Side-chain swaps in a minibinder against DNA polymerase III subunit beta

The target is DNA polymerase III subunit beta from Marinobacter sp., possibly a single domain of it.

Target sequence: MADLENPIIRQVCVALKRHQNILMAVIFGSVAEGTAQNTSDVDVAVLANDKLTAEQAIALIEDIAHATGRAVDLIDLRKAGQPVLSEIVAHGKQILGARSHWGDLIFRNVMDQEDFVPYQQRIIEGRRQAWINSQGPGFSESDS

Starting binder sequence: SVEERLRAFREKIRELTKRLRELNRQLRALPDKGSPEYKAIKKEFQAVKKEFVEVMVAYLDFKDAN

Structure prediction before any mutation:
């Protein structure tokens, strides 16, 4: 599971477990990146049994806000399109649910996109290229 | 090594992605969704999707462990 040493992530998980219909949750944005400040929003994406009703979304936001003391941005993964879906896949951390749900989310994003990992590939390739230039040829798959 | 295993995972995922896109193109080219040809390709698509998810989960588990 993602970084349970982070108290914000633990607080979000506690709040989400009060909701029986949640299959998976993903933290993204500054909390996921480790750059959150005291005033930062909590960016959370959830996958439920069905699309969230307005009442369900409000209840989730209220529970997470109460648990974390923070403003909450909530994304329903059943409704998410581009570009927010690719942001969540590239930079998000799964905090709740079976890994197969995360795999399915990545599958959905791949079928939407031309490339397997557009954001992660560019960031990783920049760092990997510097390392490779000191070592020799390495992974270089760049066709899509 | 860890890097060799990560590279092998990424290569397998790319291979499965290419296969899924090819199968999807074949399904879209078949007008009769009840035909034996469509059903056979759909079955393979579903099997390859299942493998994609399984390989992706294994890849992510390997990264978390290393």
């Amino acid at each position: 599971m993602a970084d349970l040493e982070n108290p914000i992530i633990r607080q979000v998980c506690v709040a989400l477990k009060r909701h029986q219909n949640i299959l998976m949750a993903v933290i993204f944005g500054s909390v996921a990146e480790g750059t959150a400040q005291n005033t930062s929003d909590v960016d959370v994406a959830v996958l439920a049994n069905d699309k969230l009703t307005a009442e369900q979304a409000i209840a989730l936001i209220e529970d997470i806000a109460h648990a974390t003391g923070r403003a909450v941005d909530l994304i329903d993964l059943r409704k998410a399109g581009q570009p927010v879906l690719s942001e969540i896949v590239a930079h998000g951390k799964q905090i709740l649910g079976a890994r197969s749900h995360w795999g399915d989310l990545i599958f959905r994003n791949v079928m939407d996109q031309e490339d397997f990992v557009p954001y992660q590939q560019r960031i990783i390739e920049g760092r990997r290229q510097a390392w490779i230039n000191s070592q020799g040829p390495g992974f270089s798959e760049s066709d899509s | 090594s860890v890097e060799e295993r990560l590279r092998a995972f990424r290569e397998k995922i790319r291979e499965l992605t290419k296969r899924l896109r090819e199968l999807n193109r074949q399904l879209r080219a078949l007008p009769d969704k009840g035909s034996p040809e469509y059903k056979a390709i759909k079955k393979e698509f579903q099997a390859v999707k299942k493998e994609f998810v399984e390989v992706m989960v294994a890849y992510l588990d390997f990264k978390d462990a290393n």

All structures here are computed, and every effect on binding is a prediction drawn from the modelled interface rather than a measurement.

The first trial makes four swaps in the binder: Ile13Leu and Arg14Gln in helix 1, and Phe52Met and Asp64Tyr in helix 2. Ile13 has no steady contact, while Arg14 rests against target Glu141, Phe52 against Ile106 and Phe107, and Asp64 forms a salt bridge with Arg99. The variant ranks far lower than the starting design and cannot be placed reliably on the target. Losing an aromatic ring and a charge pair could both matter, but their effects cannot be separated.

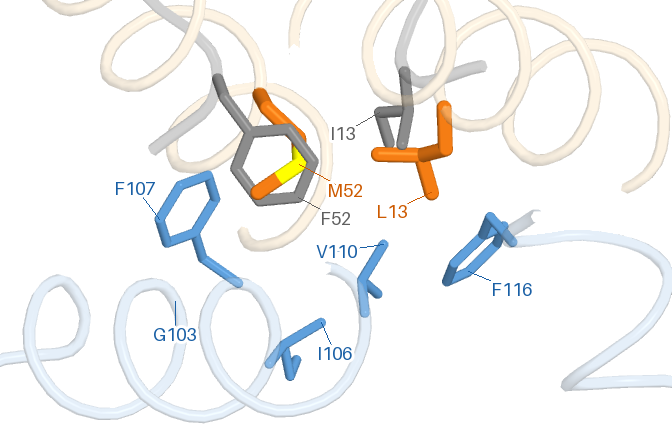
Phe52Met and Ile13Leu near target Ile106, Phe107 and Val110, with old side chains gray, new ones orange and target residues blue. Dashes in these pictures mark polar contacts in a single prediction; the text goes by what most predictions agree on, which may be fewer bonds.

The next trial is Arg21His alone. This helix 1 arginine hydrogen-bonds to the backbone of target Val110 and Gln113 and leans on Glu114. The swap is predicted to boost binding, and the variant becomes the running best. In a shifted pose, His21 bonds to the backbone of Val110 and Glu114 and lies against Met111 and Glu114. The compact ring probably suits the end of this target helix because it offers both hydrogen bonding and a flat face for the methionine.

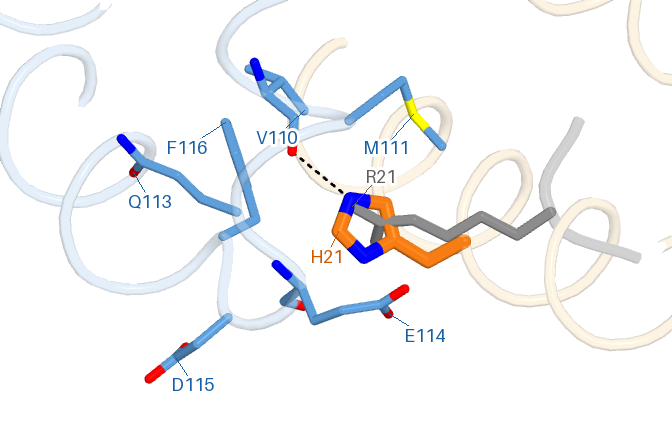
Arg21His with target Val110, Met111, Gln113 and Glu114.

Asn24Gln lengthens a helix 1 side chain that touches target Met111. The ranking is essentially unchanged, and the swap is not kept. Although the pose shifts, Gln24 meets the same methionine, so the extra carbon seems to add little.

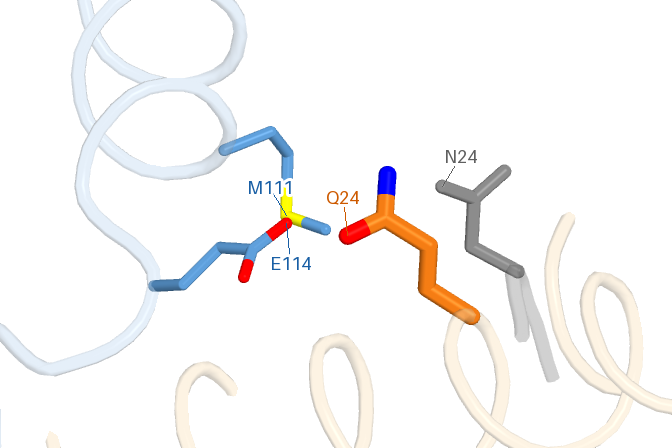
Asn24Gln beside target Met111 and Glu114.

Asn24Leu, Lys49Tyr, Phe52Ile and Asp61Glu are tried together. Asn24 touches target Met111, Lys49 lies along Phe107, Phe52 covers Ile106 and Phe107, and Asp61 pairs with Arg99. This set ranks far below the running best, with no dependable binding arrangement. Glutamate preserves the charge, so reshaping the two side chains around Phe107 is a plausible, though unproven, cause.

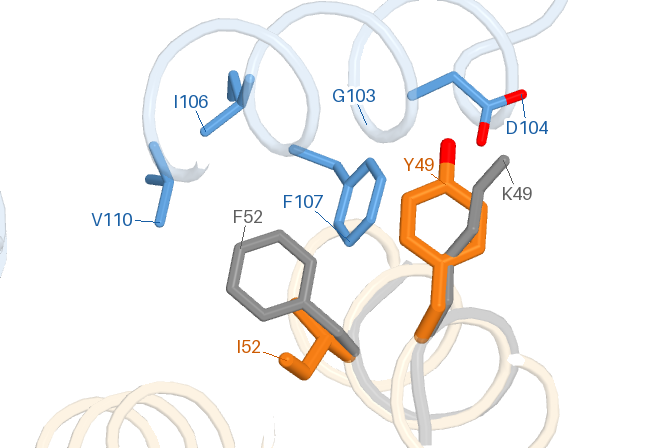
Lys49Tyr and Phe52Ile on the earlier design's pose, near target Ile106 and Phe107.

Another trial combines Glu15Arg, Phe45His, Phe52Leu and Tyr59Phe. Glu15 and Tyr59 have no lasting hold on the target. Both phenylalanines touch target Phe107, with Phe45 also reaching Met111 and Phe52 reaching Ile106. The combination is predicted to diminish binding greatly, and its position on the target is uncertain. A more polar ring at 45 and a smaller side chain at 52 may leave this hydrophobic patch poorly covered.

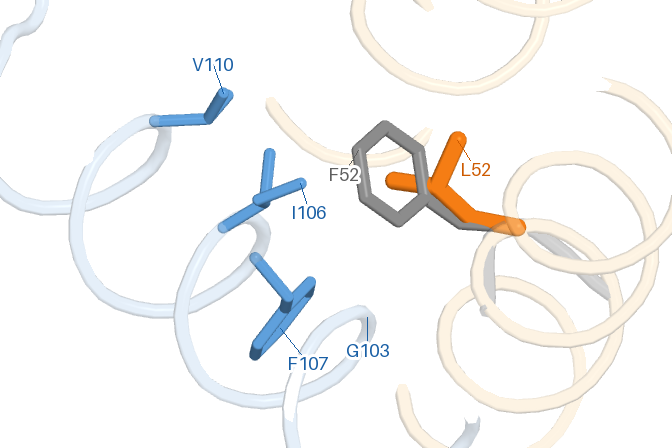
Phe52Leu on the earlier design's pose, near target Ile106 and Phe107.

Arg10Asn, Lys49His, Val53Leu and Leu60Met follow. Arg10 makes no steady contact, Lys49 touches target Phe107, Val53 sits against Gly103 and Asp104, and Leu60 rests on Arg99. The variant ranks lower. His49 adds a hydrogen bond to Asp104, and Met60 adds a backbone hydrogen bond with Arg99 and contact with Trp102. Leu53 keeps the same partners, but the pose shifts and binder Phe52 loses Ile106. That lost hydrophobic contact may outweigh the gains.

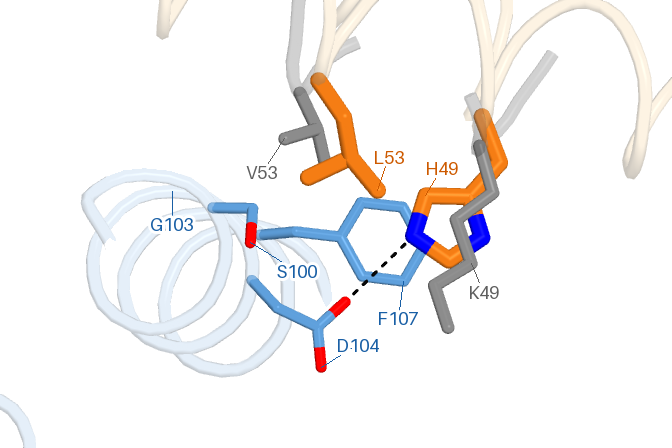
Val53Leu and Lys49His with target Gly103, Asp104 and Phe107.

The next trial brings together Leu20Gly and Asn24Gln in helix 1 with Gln46Met and Val48Thr in helix 2. Leu20 lies against target Phe107 and Met111, Asn24 touches Met111, and the other two have no steady contact. The variant ranks far higher and becomes the running best, carrying all four swaps forward with His21.

Gly20 only grazes Met111, Gln24 keeps its contact, and Met46 and Thr48 have none. The pose shifts, and His21 no longer rests on Glu114. These contacts do not explain the gain. Removing the leucine may let the helices settle better around Phe107 and Met111, but Leu20Gly is not isolated, and Asn24Gln alone made no clear difference earlier.

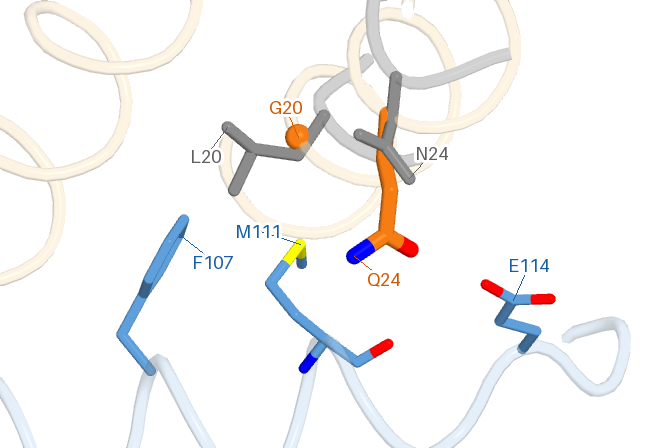
Asn24Gln and Leu20Gly with target Phe107, Met111 and Glu114.

Thr17His, Met56Tyr, Leu60Arg and Asp61Ile come next. Thr17 touches target Val110, Met56 touches Ile106, and Leu60 and Asp61 both engage Arg99, the latter through a salt bridge. A large drop in binding is predicted. The binder takes a different pose, with His17 hydrogen-bonding to the backbone of Val110, Gln113 and Phe116 and Tyr56 still on Ile106. Arg60 merely brushes Ala90, and Ile61 has no steady partner. Removing an acid and adding a positive charge beside Arg99 probably costs more than the new bonds return.

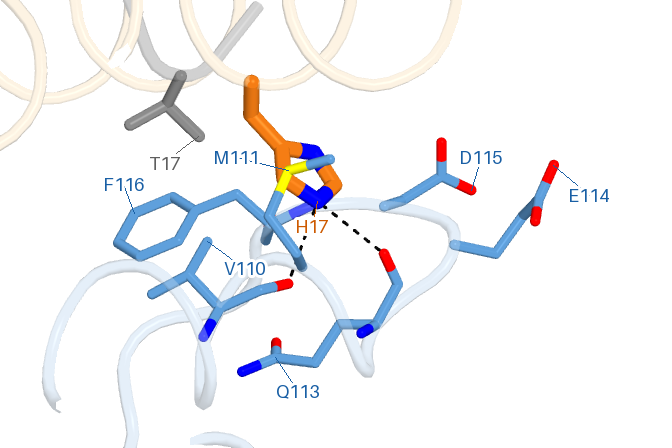
Thr17His with target Val110, Gln113 and Phe116.

A further trial makes Gly20Asp, Gln24Thr, Arg28Gly and Phe52Ile. In the running best, Gly20 and Gln24 border target Met111, Arg28 forms a salt bridge with Glu114, and Phe52 contacts Ile106 and Phe107. The result ranks far lower, and no trustworthy pose emerges. Possible causes include a charge beside the hydrophobic patch, the missing salt bridge and the loss of the ring at 52.

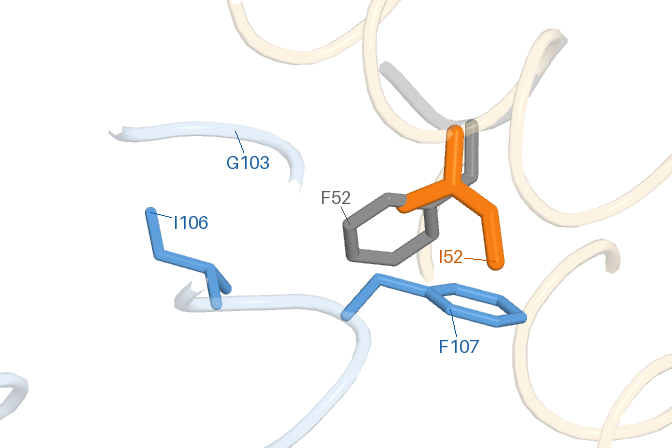
Phe52Ile on the earlier design's pose, beside target Gly103, Ile106 and Phe107.

Arg28Gln, Phe45His, Lys49Gly and Met56Asp change residues that meet, respectively, target Glu114, the Phe107 and Met111 pair, Phe107 again, and Ile106. Together they are predicted to diminish binding sharply, leaving the binder without a well-defined placement. The swaps remove a charge pair and strip nonpolar surface from the target's hydrophobic residues, and either could be responsible.

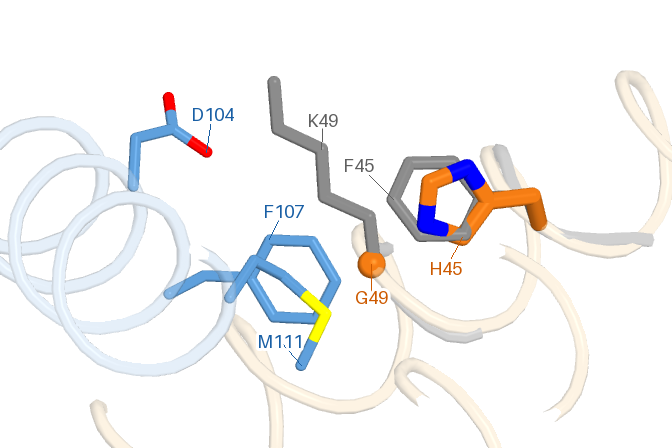
Phe45His and Lys49Gly on the earlier design's pose, near target Phe107 and Met111.

Gln24Met, Phe45Leu, Leu60Ile and Asp64Phe are then combined. Gln24 touches target Met111, Phe45 touches Phe107 and Met111, Leu60 lies on Arg99, and Asp64 pairs with that arginine. This variant ranks far lower. In the shifted pose, Met24, Leu45 and Ile60 only skim the target, and Phe64 leans on Arg99 without a salt bridge. The interface seems to loosen at both ends, even with added hydrophobic side chains.

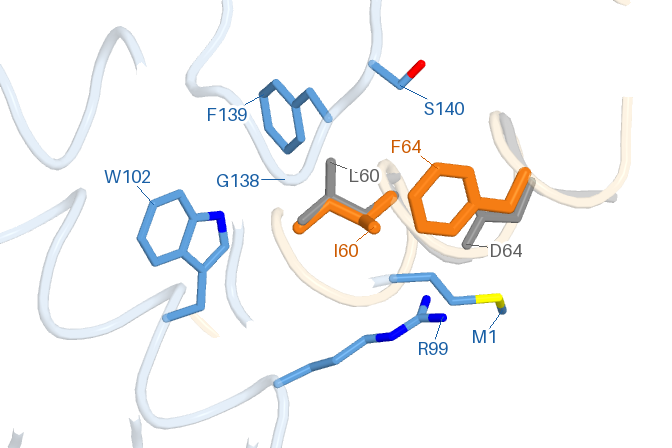
Leu60Ile and Asp64Phe near target Arg99 and Trp102, with the old binder laid onto the new pose.

In the next trial, Thr17Ile, Gln24Ser, Phe52Gln and Leu60Ala alter contacts with target Val110, Met111, the Ile106 and Phe107 pair, and Arg99, in that order. Predicted binding is greatly diminished, and the pose is unresolved. A polar amide at 52 likely suits its nonpolar neighbours poorly, although the shorter side chains at 24 and 60 may contribute.

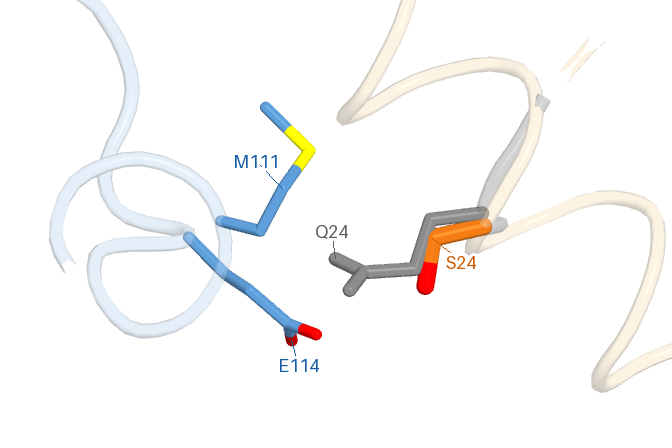
Gln24Ser on the earlier design's pose, beside target Met111 and Glu114.

Val53Leu is now tried by itself. In the running best, this helix 2 valine nestles against target Ser100, Gly103 and Asp104. The swap ranks far lower. Leu53 keeps Gly103 and Asp104, but the pose shifts and the Ser100 contact passes to binder Val57. Because glycine has no side chain, the helices can approach closely here, and the longer leucine probably disturbs that fit.

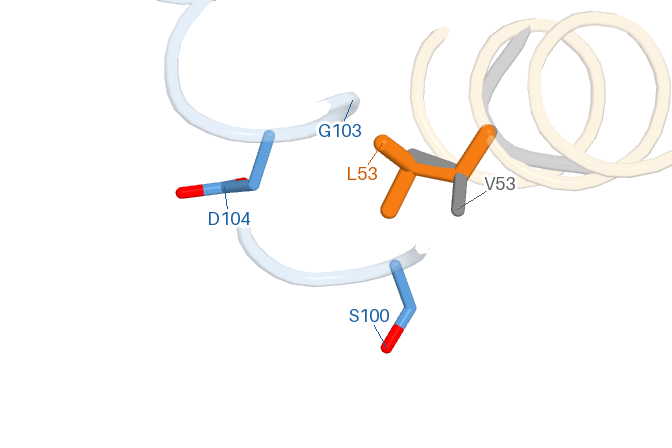
Val53Leu with target Ser100, Gly103 and Asp104, the old binder laid onto the new pose.

Phe45Tyr adds a hydroxyl to the helix 2 ring that contacts target Phe107 and Met111. The variant ranks about level with the running best and is not carried forward. Tyr45 keeps both partners despite a shift in pose, which suggests that the ring does the work and the hydroxyl is merely tolerated.

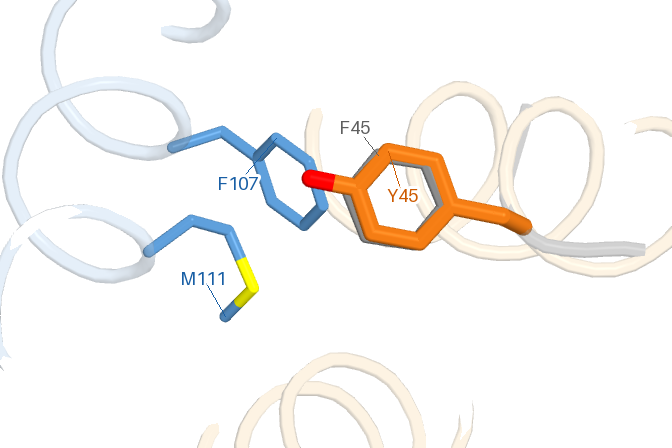
Phe45Tyr with target Phe107 and Met111, the old binder laid onto the new pose.

Phe52Ile, also made alone, replaces the ring that spans target Ile106 and Phe107. It is predicted to diminish binding greatly. The binder adopts a different pose, in which Ile52 touches Phe107 and Val110 but not Ile106. Hydrophobicity alone is apparently insufficient, and the breadth of the ring may be what sets the binder's position. This swap could account for the earlier losses in variants containing it.

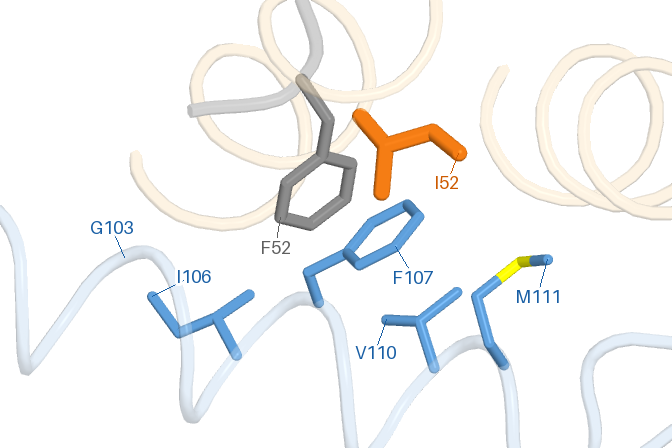
Phe52Ile with target Ile106, Phe107 and Val110.

Thr17Val, Arg28Met, Val53Phe and Asp61Ser are made together. Thr17 touches target Val110, Val53 fits against Ser100, Gly103 and Asp104, and Arg28 and Asp61 form salt bridges with Glu114 and Arg99. The set ranks far lower. In a different pose, Val17 touches Val110 and Met111, and Phe53 meets Gly103, Phe107 and Ile123, while Met28 and Ser61 find no steady partner. Extra bulk at 53 and the two lost salt bridges are both likely contributors.

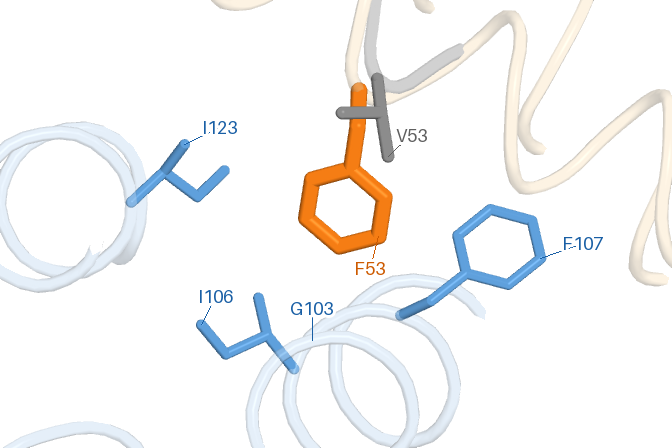
Val53Phe near target Gly103, Phe107 and Ile123, with the old binder laid onto the new pose.

Another trial joins Phe45Val, Lys49Val, Phe52Leu and Asp64Tyr. The first three original residues surround target Phe107, and Asp64 pairs with Arg99. The variant ranks far below the running best and has no reliable pose. Shrinking all three neighbours of Phe107 probably undermines the hydrophobic contact, though the lost acid may also count.

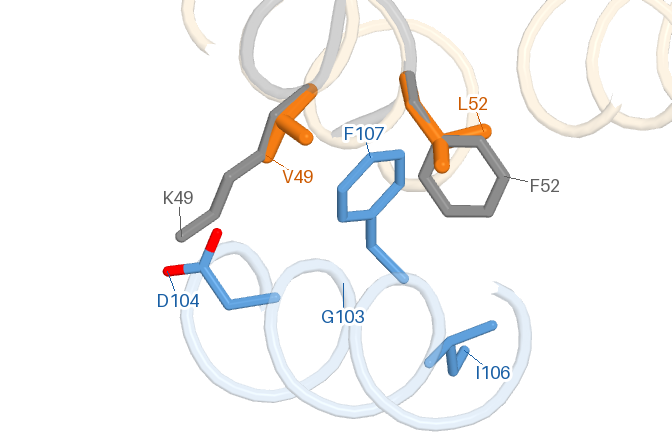
Lys49Val and Phe52Leu on the earlier design's pose, near target Ile106 and Phe107.

The best design overall carries Leu20Gly, Arg21His, Asn24Gln, Gln46Met and Val48Thr. It ranks far higher than the start, and its interface is predicted with confidence.

Final binder sequence: SVEERLRAFREKIRELTKRGHELQRQLRALPDKGSPEYKAIKKEFMATKKEFVEVMVAYLDFKDAN

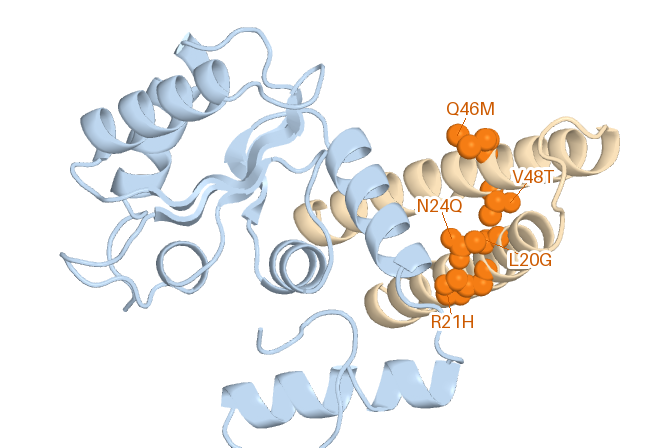
The final complex, with the target pale blue, the binder pale orange and side chains that differ from the start as orange spheres.

The predictions favor a binder that covers the target helix from Arg99 to Met111, centred on Ile106 and Phe107. They favor phenylalanine at binder position 52, where every variant with a replacement ranks far lower, and a small valine at 53, opposite Gly103. Position 45 accepts phenylalanine or tyrosine, while Lys49 and Met56 supply further packing on Phe107 and Ile106. On helix 1, histidine is preferred to arginine at 21, where it bonds to the target backbone and touches Met111, with Thr17 and Gln24 packing nearby. Glycine at 20 belongs to the best combination, although its own contribution is unknown.

At the edges, the favored design pairs Arg28 with target Glu114 and sets Asp61 and Asp64 against Arg99, beside Val57 and Leu60. Variants lacking any of these salt bridges all rank far lower, though always with other swaps present. The predictions argue against removing the ring at 52, adding bulk at 53, or trading the hydrophobic contacts and charge pairs for extra hydrogen bonds elsewhere.